# Nanobody variants against a Thermodesulfobacteriales chorismate dehydratase

The surface of chorismate dehydratase covered by the nanobody (VHH) spanned helices, strands and loops, mixing nonpolar side chains with polar and charged ones. All structures and outcomes here were predicted computationally, and none was tested experimentally.

Target sequence, possibly a single domain: MLKIGLVSYLNTAPLVWGLNKQKTAWGIYEAHPSELNRLLSQGELDMALVSSFEYAAHAENYLLLPDISISATGRVGSVLLFSRLPLEKLSHQEIVLTRASATSVALLKLLLEDFCGLKPLYRPGTYEESRDASAYLAIGDEALILRTKNNFLECHDLAALWMEHTRLPFVFAVLAVRKEAWEQKKDTIKAFARELYLSRAKGTAALGDIAKACRNLTSLGINECLVYLKGIEYDLSGLKQEALRVFFRHLVRRGEIPKLPELKFVEL

Starting nanobody: QLQLVESGGGLVQAGGSMRLSCAASGSISGYYMGWHRQAPGKQRELVAAIIDDVTNYDDSVKGRFTISRDNTKNTVYLQMNSLKVEDTAVYYCARPRVVLLNDFYWGQGTQVTVSS

Predicted starting complex, target first:
Amino acid sequence: MLKIGLVSYLNTAPLVWGLNKQKTAWGIYEAHPSELNRLLSQGELDMALVSSFEYAAHAENYLLLPDISISATGRVGSVLLFSRLPLEKLSHQEIVLTRASATSVALLKLLLEDFCGLKPLYRPGTYEESRDASAYLAIGDEALILRTKNNFLECHDLAALWMEHTRLPFVFAVLAVRKEAWEQKKDTIKAFARELYLSRAKGTAALGDIAKACRNLTSLGINECLVYLKGIEYDLSGLKQEALRVFFRHLVRRGEIPKLPELKFVEL
Amino acid sequence: QLQLVESGGGLVQAGGSMRLSCAASGSISGYYMGWHRQAPGKQRELVAAIIDDVTNYDDSVKGRFTISRDNTKNTVYLQMNSLKVEDTAVYYCARPRVVLLNDFYWGQGTQVTVSS
Repeated sequence: MLKIGLVSYLNTAPLVWGLNKQKTAWGIYEAHPSELNRLLSQGELDMALVSSFEYAAHAENYLLLPDISISATGRVGSVLLFSRLPLEKLSHQEIVLTRASATSVALLKLLLEDFCGLKPLYRPGTYEESRDASAYLAIGDEALILRTKNNFLECHDLAALWMEHTRLPFVFAVLAVRKEAWEQKKDTIKAFARELYLSRAKGTAALGDIAKACRNLTSLGINECLVYLKGIEYDLSGLKQEALRVFFRHLVRRGEIPKLPELKFVEL
Repeated sequence: QLQLVESGGGLVQAGGSMRLSCAASGSISGYYMGWHRQAPGKQRELVAAIIDDVTNYDDSVKGRFTISRDNTKNTVYLQMNSLKVEDTAVYYCARPRVVLLNDFYWGQGTQVTVSS
């Protein structure tokens, strides 16, 4: 059985909407990003949706499934810097960083320090721990909820800032495949990929139905969920691959990863 | 195979308080967790949800119920104050298994009965 890991976020729903979760050829496991990384590295998962930073840090062990990502062109809606001050006043101010995404933290630092020329102070923490800080970086469903109920002066979408400075989309996550799993399970992985591409087509055509289902999970408004999902993209086109390489070059230059990874894909 | 076990339900007088607990067999840190309830003859409905420190509530319970979590004990709580007869229901702890496919890890439920 092919074992596939997915992250527990609303933005994965359009990707998996059309999948039959009762298929015997593969199993879908939903878990926290750190658990997915551990299970994938240990061979307990054959494939997993992982953050771009996590992929870059361990790229030697993985291939990529073609044409699959979680990405945004412009606003992403779920990677948000909430600030009690105007952005330009954040030098020497404390920013509390979510522990939930190394990719989003690395992106924030790149945007504020390199592109905006600011010198903030960072500490890891939770939303509650941000009460005495000047800003808070929130991601995922937490960011969606906070956007509707918060006391911050400003809210900055990191993918929008990235687009403003680079004119490129931002790729948040990719579908990593263990090299050993590809060698052993090629036919099953190819069959899953065909089903996943069909599922994505069905999901992106059904965002209204997905938004309605969202209410059962979070009490989020249907319109808020629909607007959010419309801003998420799931392809890994040539432009998305170039955007990813640009991000990785910045990570290397900043010393966040040791070397520039080569994007290697399974052949479907 | 996450297992969720609720406890703390029972009989309470209107105006009273009760605290529900949900023990998880695995980590809940960073996961979306919720309390749902099912009143007699009604559909199961979301009551409260929490992700990290951020909470959201159904309008019928705002200001009376508080969801919280203890990640070191893998436990989610629902503090219910100012209870009303219409709060009578089976309360279920839940974590989504796959987002938006209505596939959840569910507890067995715990009965809360509010008497007038």

Residues are numbered sequentially along each chain, not by an antibody scheme. The starting design, which could not be placed confidently on the target, served as the first running best.

## 1. Val99→Arg + Asn102→Leu

Val99→Arg + Asn102→Leu lowered predicted affinity relative to the start. CDR3 gained a positive charge and exchanged an amide for a nonpolar group, but without a reliable pose, no contact could explain the result.

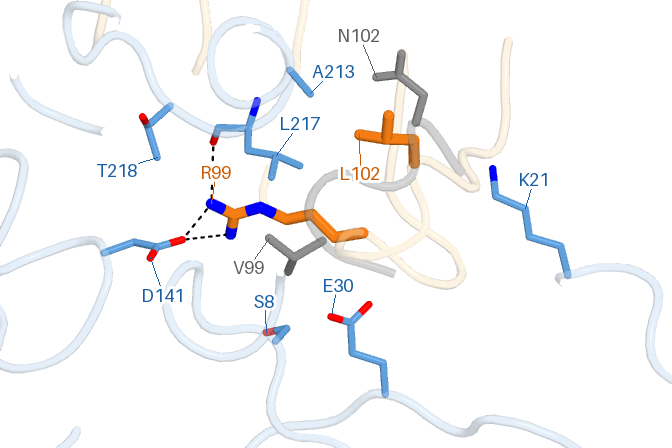
Val99→Arg + Asn102→Leu, with old side chains gray, new ones orange, and target residues, including Lys21, Glu30 and Leu217, blue. Throughout, dashed lines are the polar contacts of just the one model drawn; some don't hold up in repeat predictions, and the text doesn't count them.

## 2. Ile51→Phe + Val99→Asp

The candidate carrying Ile51→Phe + Val99→Asp ranked below the start. It enlarged a CDR2 side chain and made position 99 acidic. Its placement remained uncertain, and neither change could be blamed individually.

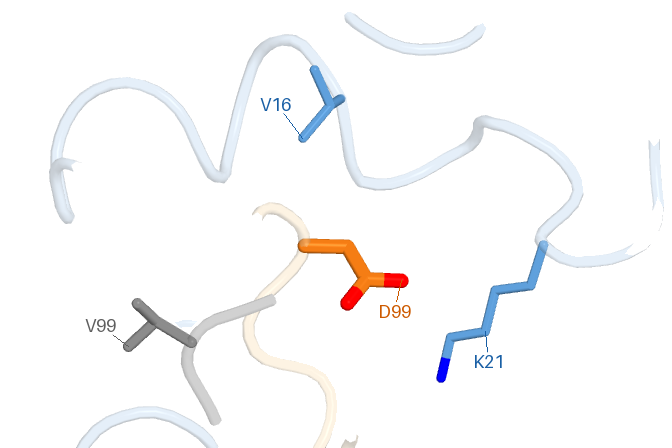
Val99→Asp with target Val16 and Lys21, the old binder superposed on the new pose.

## 3. Asn102→Phe + Phe104→Trp

Asn102→Phe + Phe104→Trp was computed to be unfavorable. Extra aromatic bulk in CDR3 produced no dependable binding geometry to interpret.

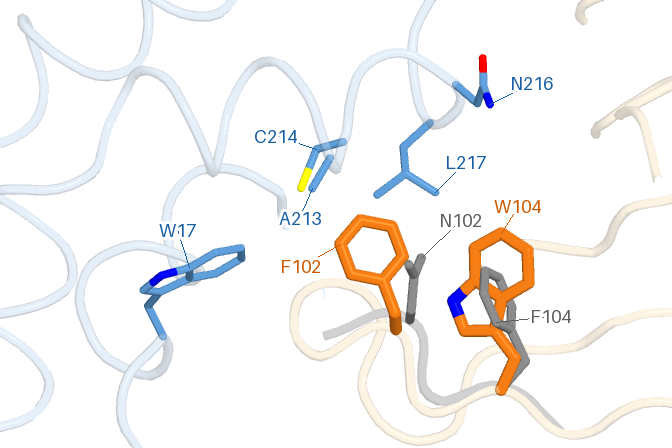
Asn102→Phe + Phe104→Trp with target Trp17, Ala213, Asn216 and Leu217.

## 4. Ser29→Asn + Tyr31→Arg

With Ser29→Asn + Tyr31→Arg in CDR1, the nanobody was less likely to bind, by the model. The pose was again unresolved, leaving the cause unknown, and the start remained the running best.

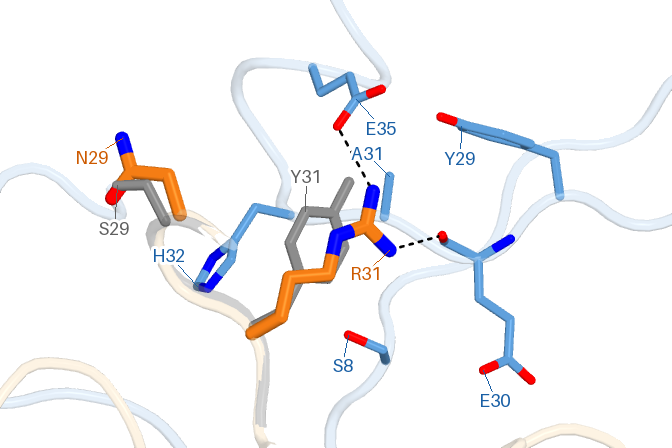
Ser29→Asn + Tyr31→Arg with target Ser8, Glu30, His32 and Glu35.

## 5. Tyr32→Leu + Asp52→Asn

Tyr32→Leu + Asp52→Asn ranked far higher than the start and became the running best. A confident pose emerged, in which CDR1 Leu32 rested against target Leu217, while CDR2 Asn52 packed against and hydrogen-bonded to target Glu142.

Replacing aspartate with a neutral amide plausibly removed repulsion from that glutamate and supplied a hydrogen-bond donor. Leucine may also have fitted better than the larger tyrosine, but the two contributions were not separated.

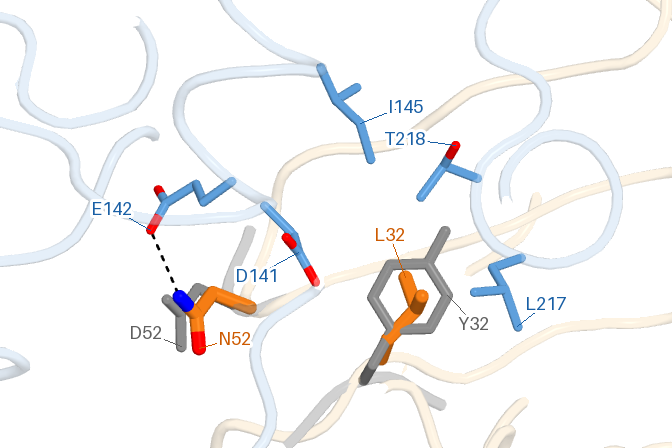
Tyr32→Leu + Asp52→Asn with target Asp141, Glu142 and Leu217.

## 6. Tyr31→Asn

Predicted affinity was far lower after Tyr31→Asn. The CDR1 tyrosine had lain against target Ser8, Ala31 and His32, whereas asparagine only grazed Ser8. Binder Ala49, Val98 and Leu101 also lost contact with target Thr218, Leu10 and Leu217, respectively. The short amide apparently could not cover the ring's footprint.

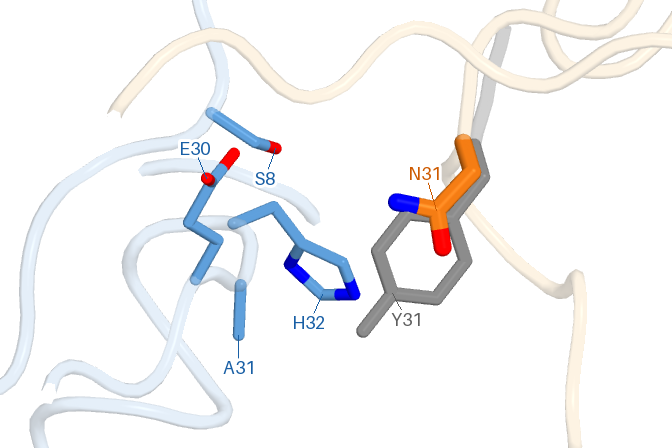
Tyr31→Asn with target Ser8, Glu30, Ala31 and His32.

## 7. Tyr31→His

Tyr31→His ranked lower than the running best. Histidine brushed target Ser8, Glu30, Ala31 and His32 without reproducing tyrosine's close packing. The penalty was smaller than for asparagine, suggesting that a small ring was a partial substitute.

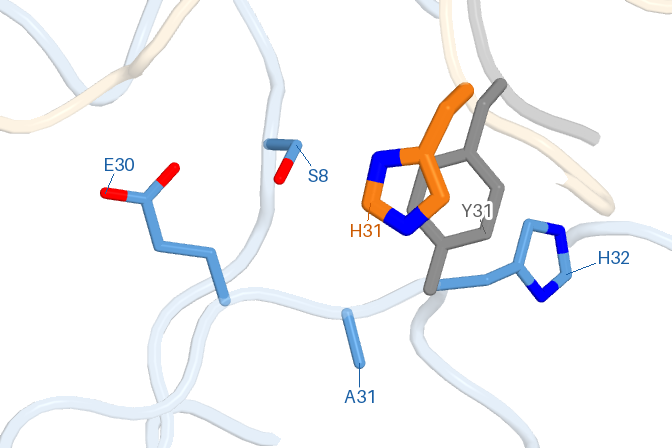
Tyr31→His with target Ser8, Glu30, Ala31 and His32.

## 8. Thr55→Asp + Leu100→Asn

The modelled interface improved with Thr55→Asp + Leu100→Asn, and both changes were carried forward. In CDR2, Asp55 kept threonine's backbone hydrogen bond to target Lys149 and added a salt bridge to it. In CDR3, Asn100 lay against target Lys21, as leucine had.

Binder Val98 shifted from target Leu10 to Thr12 and Ala13, binder Asp53 no longer sat near the like-charged target Glu142, and binder Leu101 left target Ala13. Better charge matching may have helped, although neither change was tested alone.

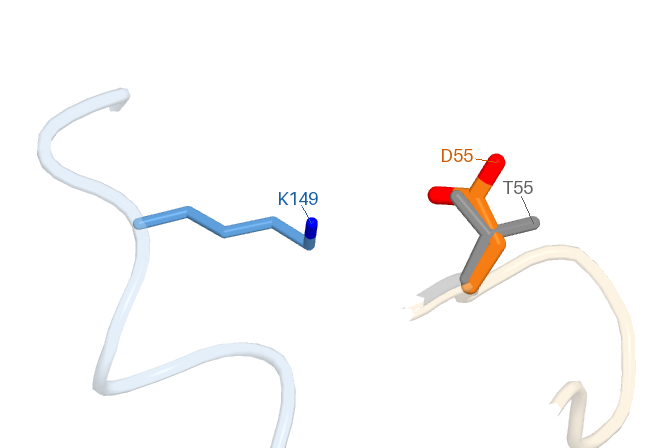
Thr55→Asp with target Lys149.

## 9. Val98→Pro + Phe104→Ala

Val98→Pro + Phe104→Ala, both in CDR3, gave lower predicted affinity. Valine had contacted target Ser8, Tyr9, Thr12 and Ala13 and made a backbone hydrogen bond to Glu30. Proline met target Ser8, Tyr9 and Leu10 but lacked that bond.

Alanine gave up phenylalanine's contact with target Leu217, which also parted from binder Leu32 and Leu101. New salt bridges from binder Arg95 and Arg97 to target Glu30 evidently did not compensate.

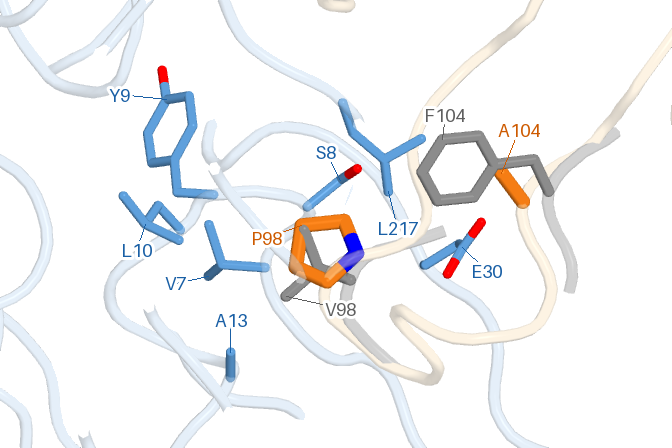
Val98→Pro + Phe104→Ala with target Ser8, Tyr9, Glu30 and Leu217.

## 10. Val98→Pro

On its own, Val98→Pro was computed to be unfavorable. Packing at this position shrank to target Ser8, and the backbone hydrogen bond to target Glu30 disappeared, although binder Arg97 paired with that glutamate. Proline has no amide hydrogen and restricts the backbone, either of which could have disturbed the loop's fit.

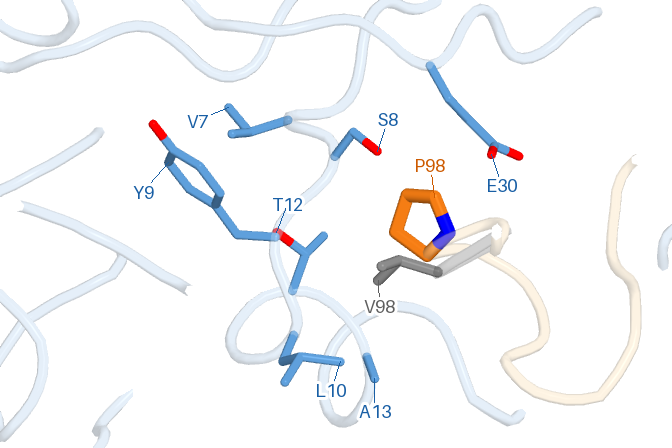
Val98→Pro with target Ser8, Tyr9, Thr12, Ala13 and Glu30.

## 11. Leu32→Arg

Leu32→Arg made binding less likely, by the model. The CDR1 arginine retained contact with target Leu217 and formed a salt bridge with target Asp141. However, binder framework residues Leu46 and Ala49 lost packing along target Leu217 to Ser219, and binder Asp53 approached the like charges of target Glu128 and Glu142. Accommodating the longer side chain may have cost more than the bridge returned.

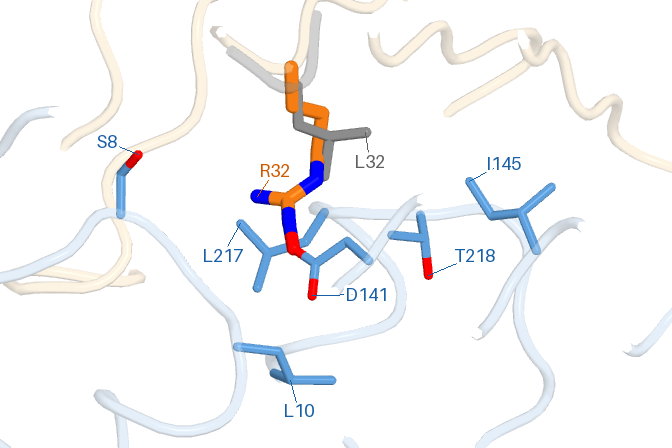
Leu32→Arg with target Asp141, Leu217 and Thr218.

## 12. Asn56→Gly + Asn100→Arg

With Asn56→Gly + Asn100→Arg, the modelled interface deteriorated sharply. CDR2 Asn56 had packed against target Ile145 and hydrogen-bonded to the backbone of target Thr218, whereas glycine only skimmed Ile145 and Ser219. Binder Leu46 also lost contact with target Asn216, Leu217 and Ser219.

CDR3 Arg100 stayed against target Lys21 and added a hydrogen bond to its backbone. Removal of the Asn56 side chain therefore seemed the likelier cause, though it was not isolated.

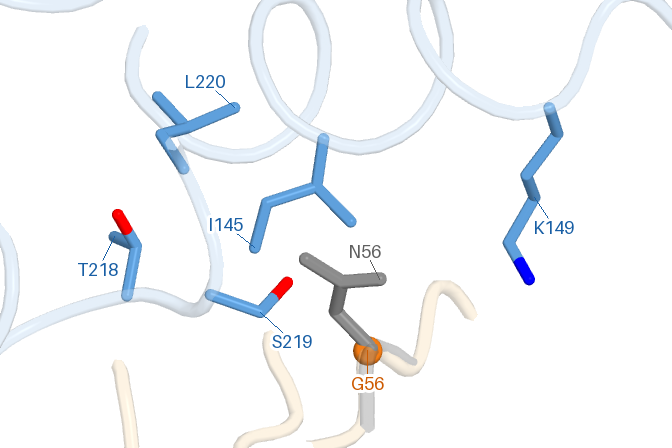
Asn56→Gly with target Ile145, Thr218 and Ser219.

## 13. Asn56→Lys + Val98→Pro

Asn56→Lys + Val98→Pro ranked below the running best. Lysine preserved packing against target Ile145 but bonded to the backbone of target Ser219 instead of Thr218. Proline again forfeited the bond to target Glu30, and framework packing diminished. Because proline had been unfavorable alone, lysine's effect remained unclear.

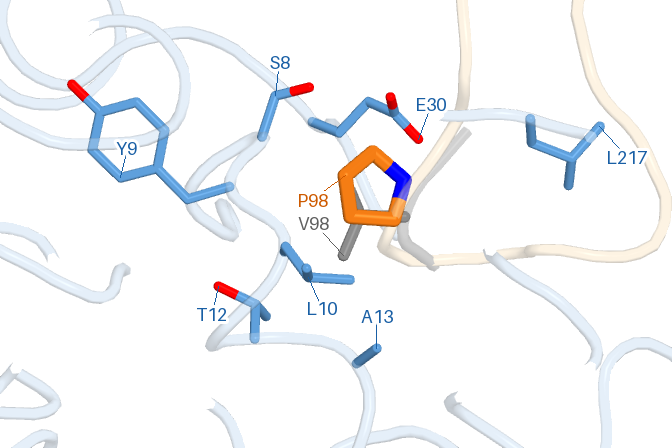
Val98→Pro with target Ser8, Tyr9, Leu10 and Glu30.

## 14. Gly30→Pro + Leu101→Ser

Gly30→Pro + Leu101→Ser greatly lowered predicted affinity. CDR1 Pro30 met target His32 more fully than glycine had. In CDR3, Leu101 had nestled against target Trp17, Ala213 and Leu217, whereas serine scarcely reached Trp17. Uncovering this hydrophobic patch was a plausible cause, although proline may have contributed.

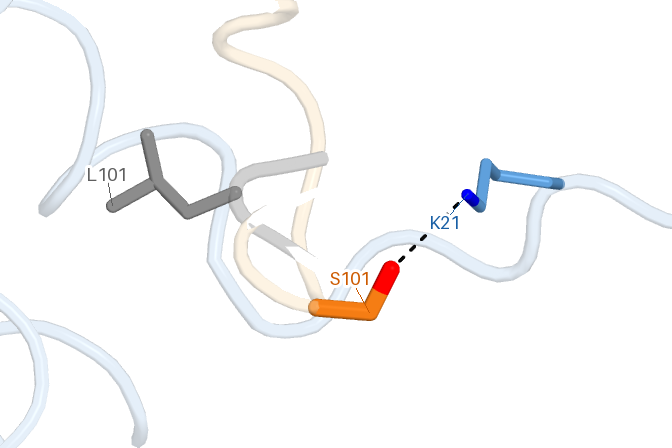
Leu101→Ser with target Lys21, the old binder superposed on the new pose.

## 15. Phe104→Pro

Phe104→Pro ranked higher and became the running best. Proline touched target Leu217 only lightly where phenylalanine had packed against it, and binder Leu101 regained target Ala13. Binder Leu32 and Ala49 lost their contacts with target Leu217 and Thr218, respectively, and binder Asp55 lost its salt bridge. The contacts did not readily explain the gain; proline may have favored a suitable CDR3 conformation.

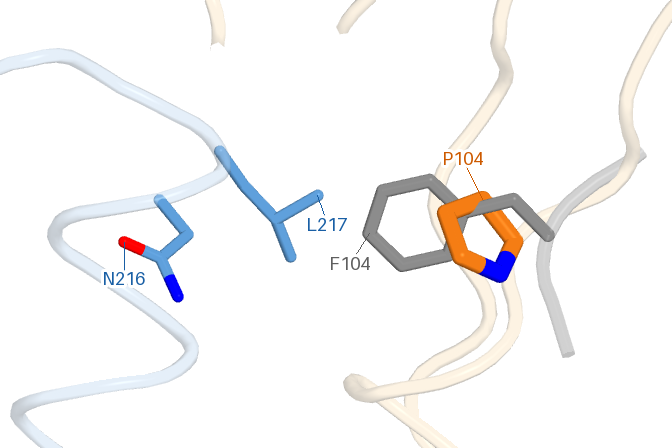
Phe104→Pro with target Asn216 and Leu217.

## Overall best design and target preferences

Candidate 15 was the overall best. It carried Tyr32→Leu + Asp52→Asn + Thr55→Asp + Leu100→Asn + Phe104→Pro, ranked far above the start and had a confidently predicted interface.

Final sequence: QLQLVESGGGLVQAGGSMRLSCAASGSISGYLMGWHRQAPGKQRELVAAIINDVDNYDDSVKGRFTISRDNTKNTVYLQMNSLKVEDTAVYYCARPRVVNLNDPYWGQGTQVTVSS

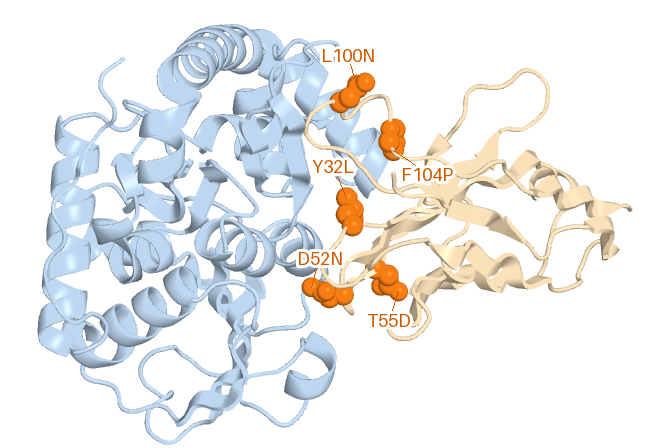
The final complex, with the target pale blue, the binder pale orange and side chains differing from the start as orange spheres.

The predictions favored a binder with a large aromatic residue, Tyr31, against target Ser8, Ala31 and His32. Leucines at binder positions 46 and 101 covered the region around target Leu217, and valines at 98 and 99 combined packing with backbone hydrogen bonds to target Glu30. In CDR2, nonpolar Ile51 and Val54 packed around target Glu142, while the neutral amides Asn52 and Asn56 hydrogen-bonded to that glutamate and the target Thr218 backbone, respectively. Binder Leu32 with Asn52, and Asp55 with Asn100, were favored as pairs, and proline was preferred to phenylalanine at 104.

The predictions argued against smaller side chains at binder position 31, arginine at 32 and proline at 98. From paired changes only, they also disfavored an acid at 52, glycine at 56 and serine at 101. Overall, they favored preserving close packing and backbone hydrogen bonds over gaining salt bridges at their expense.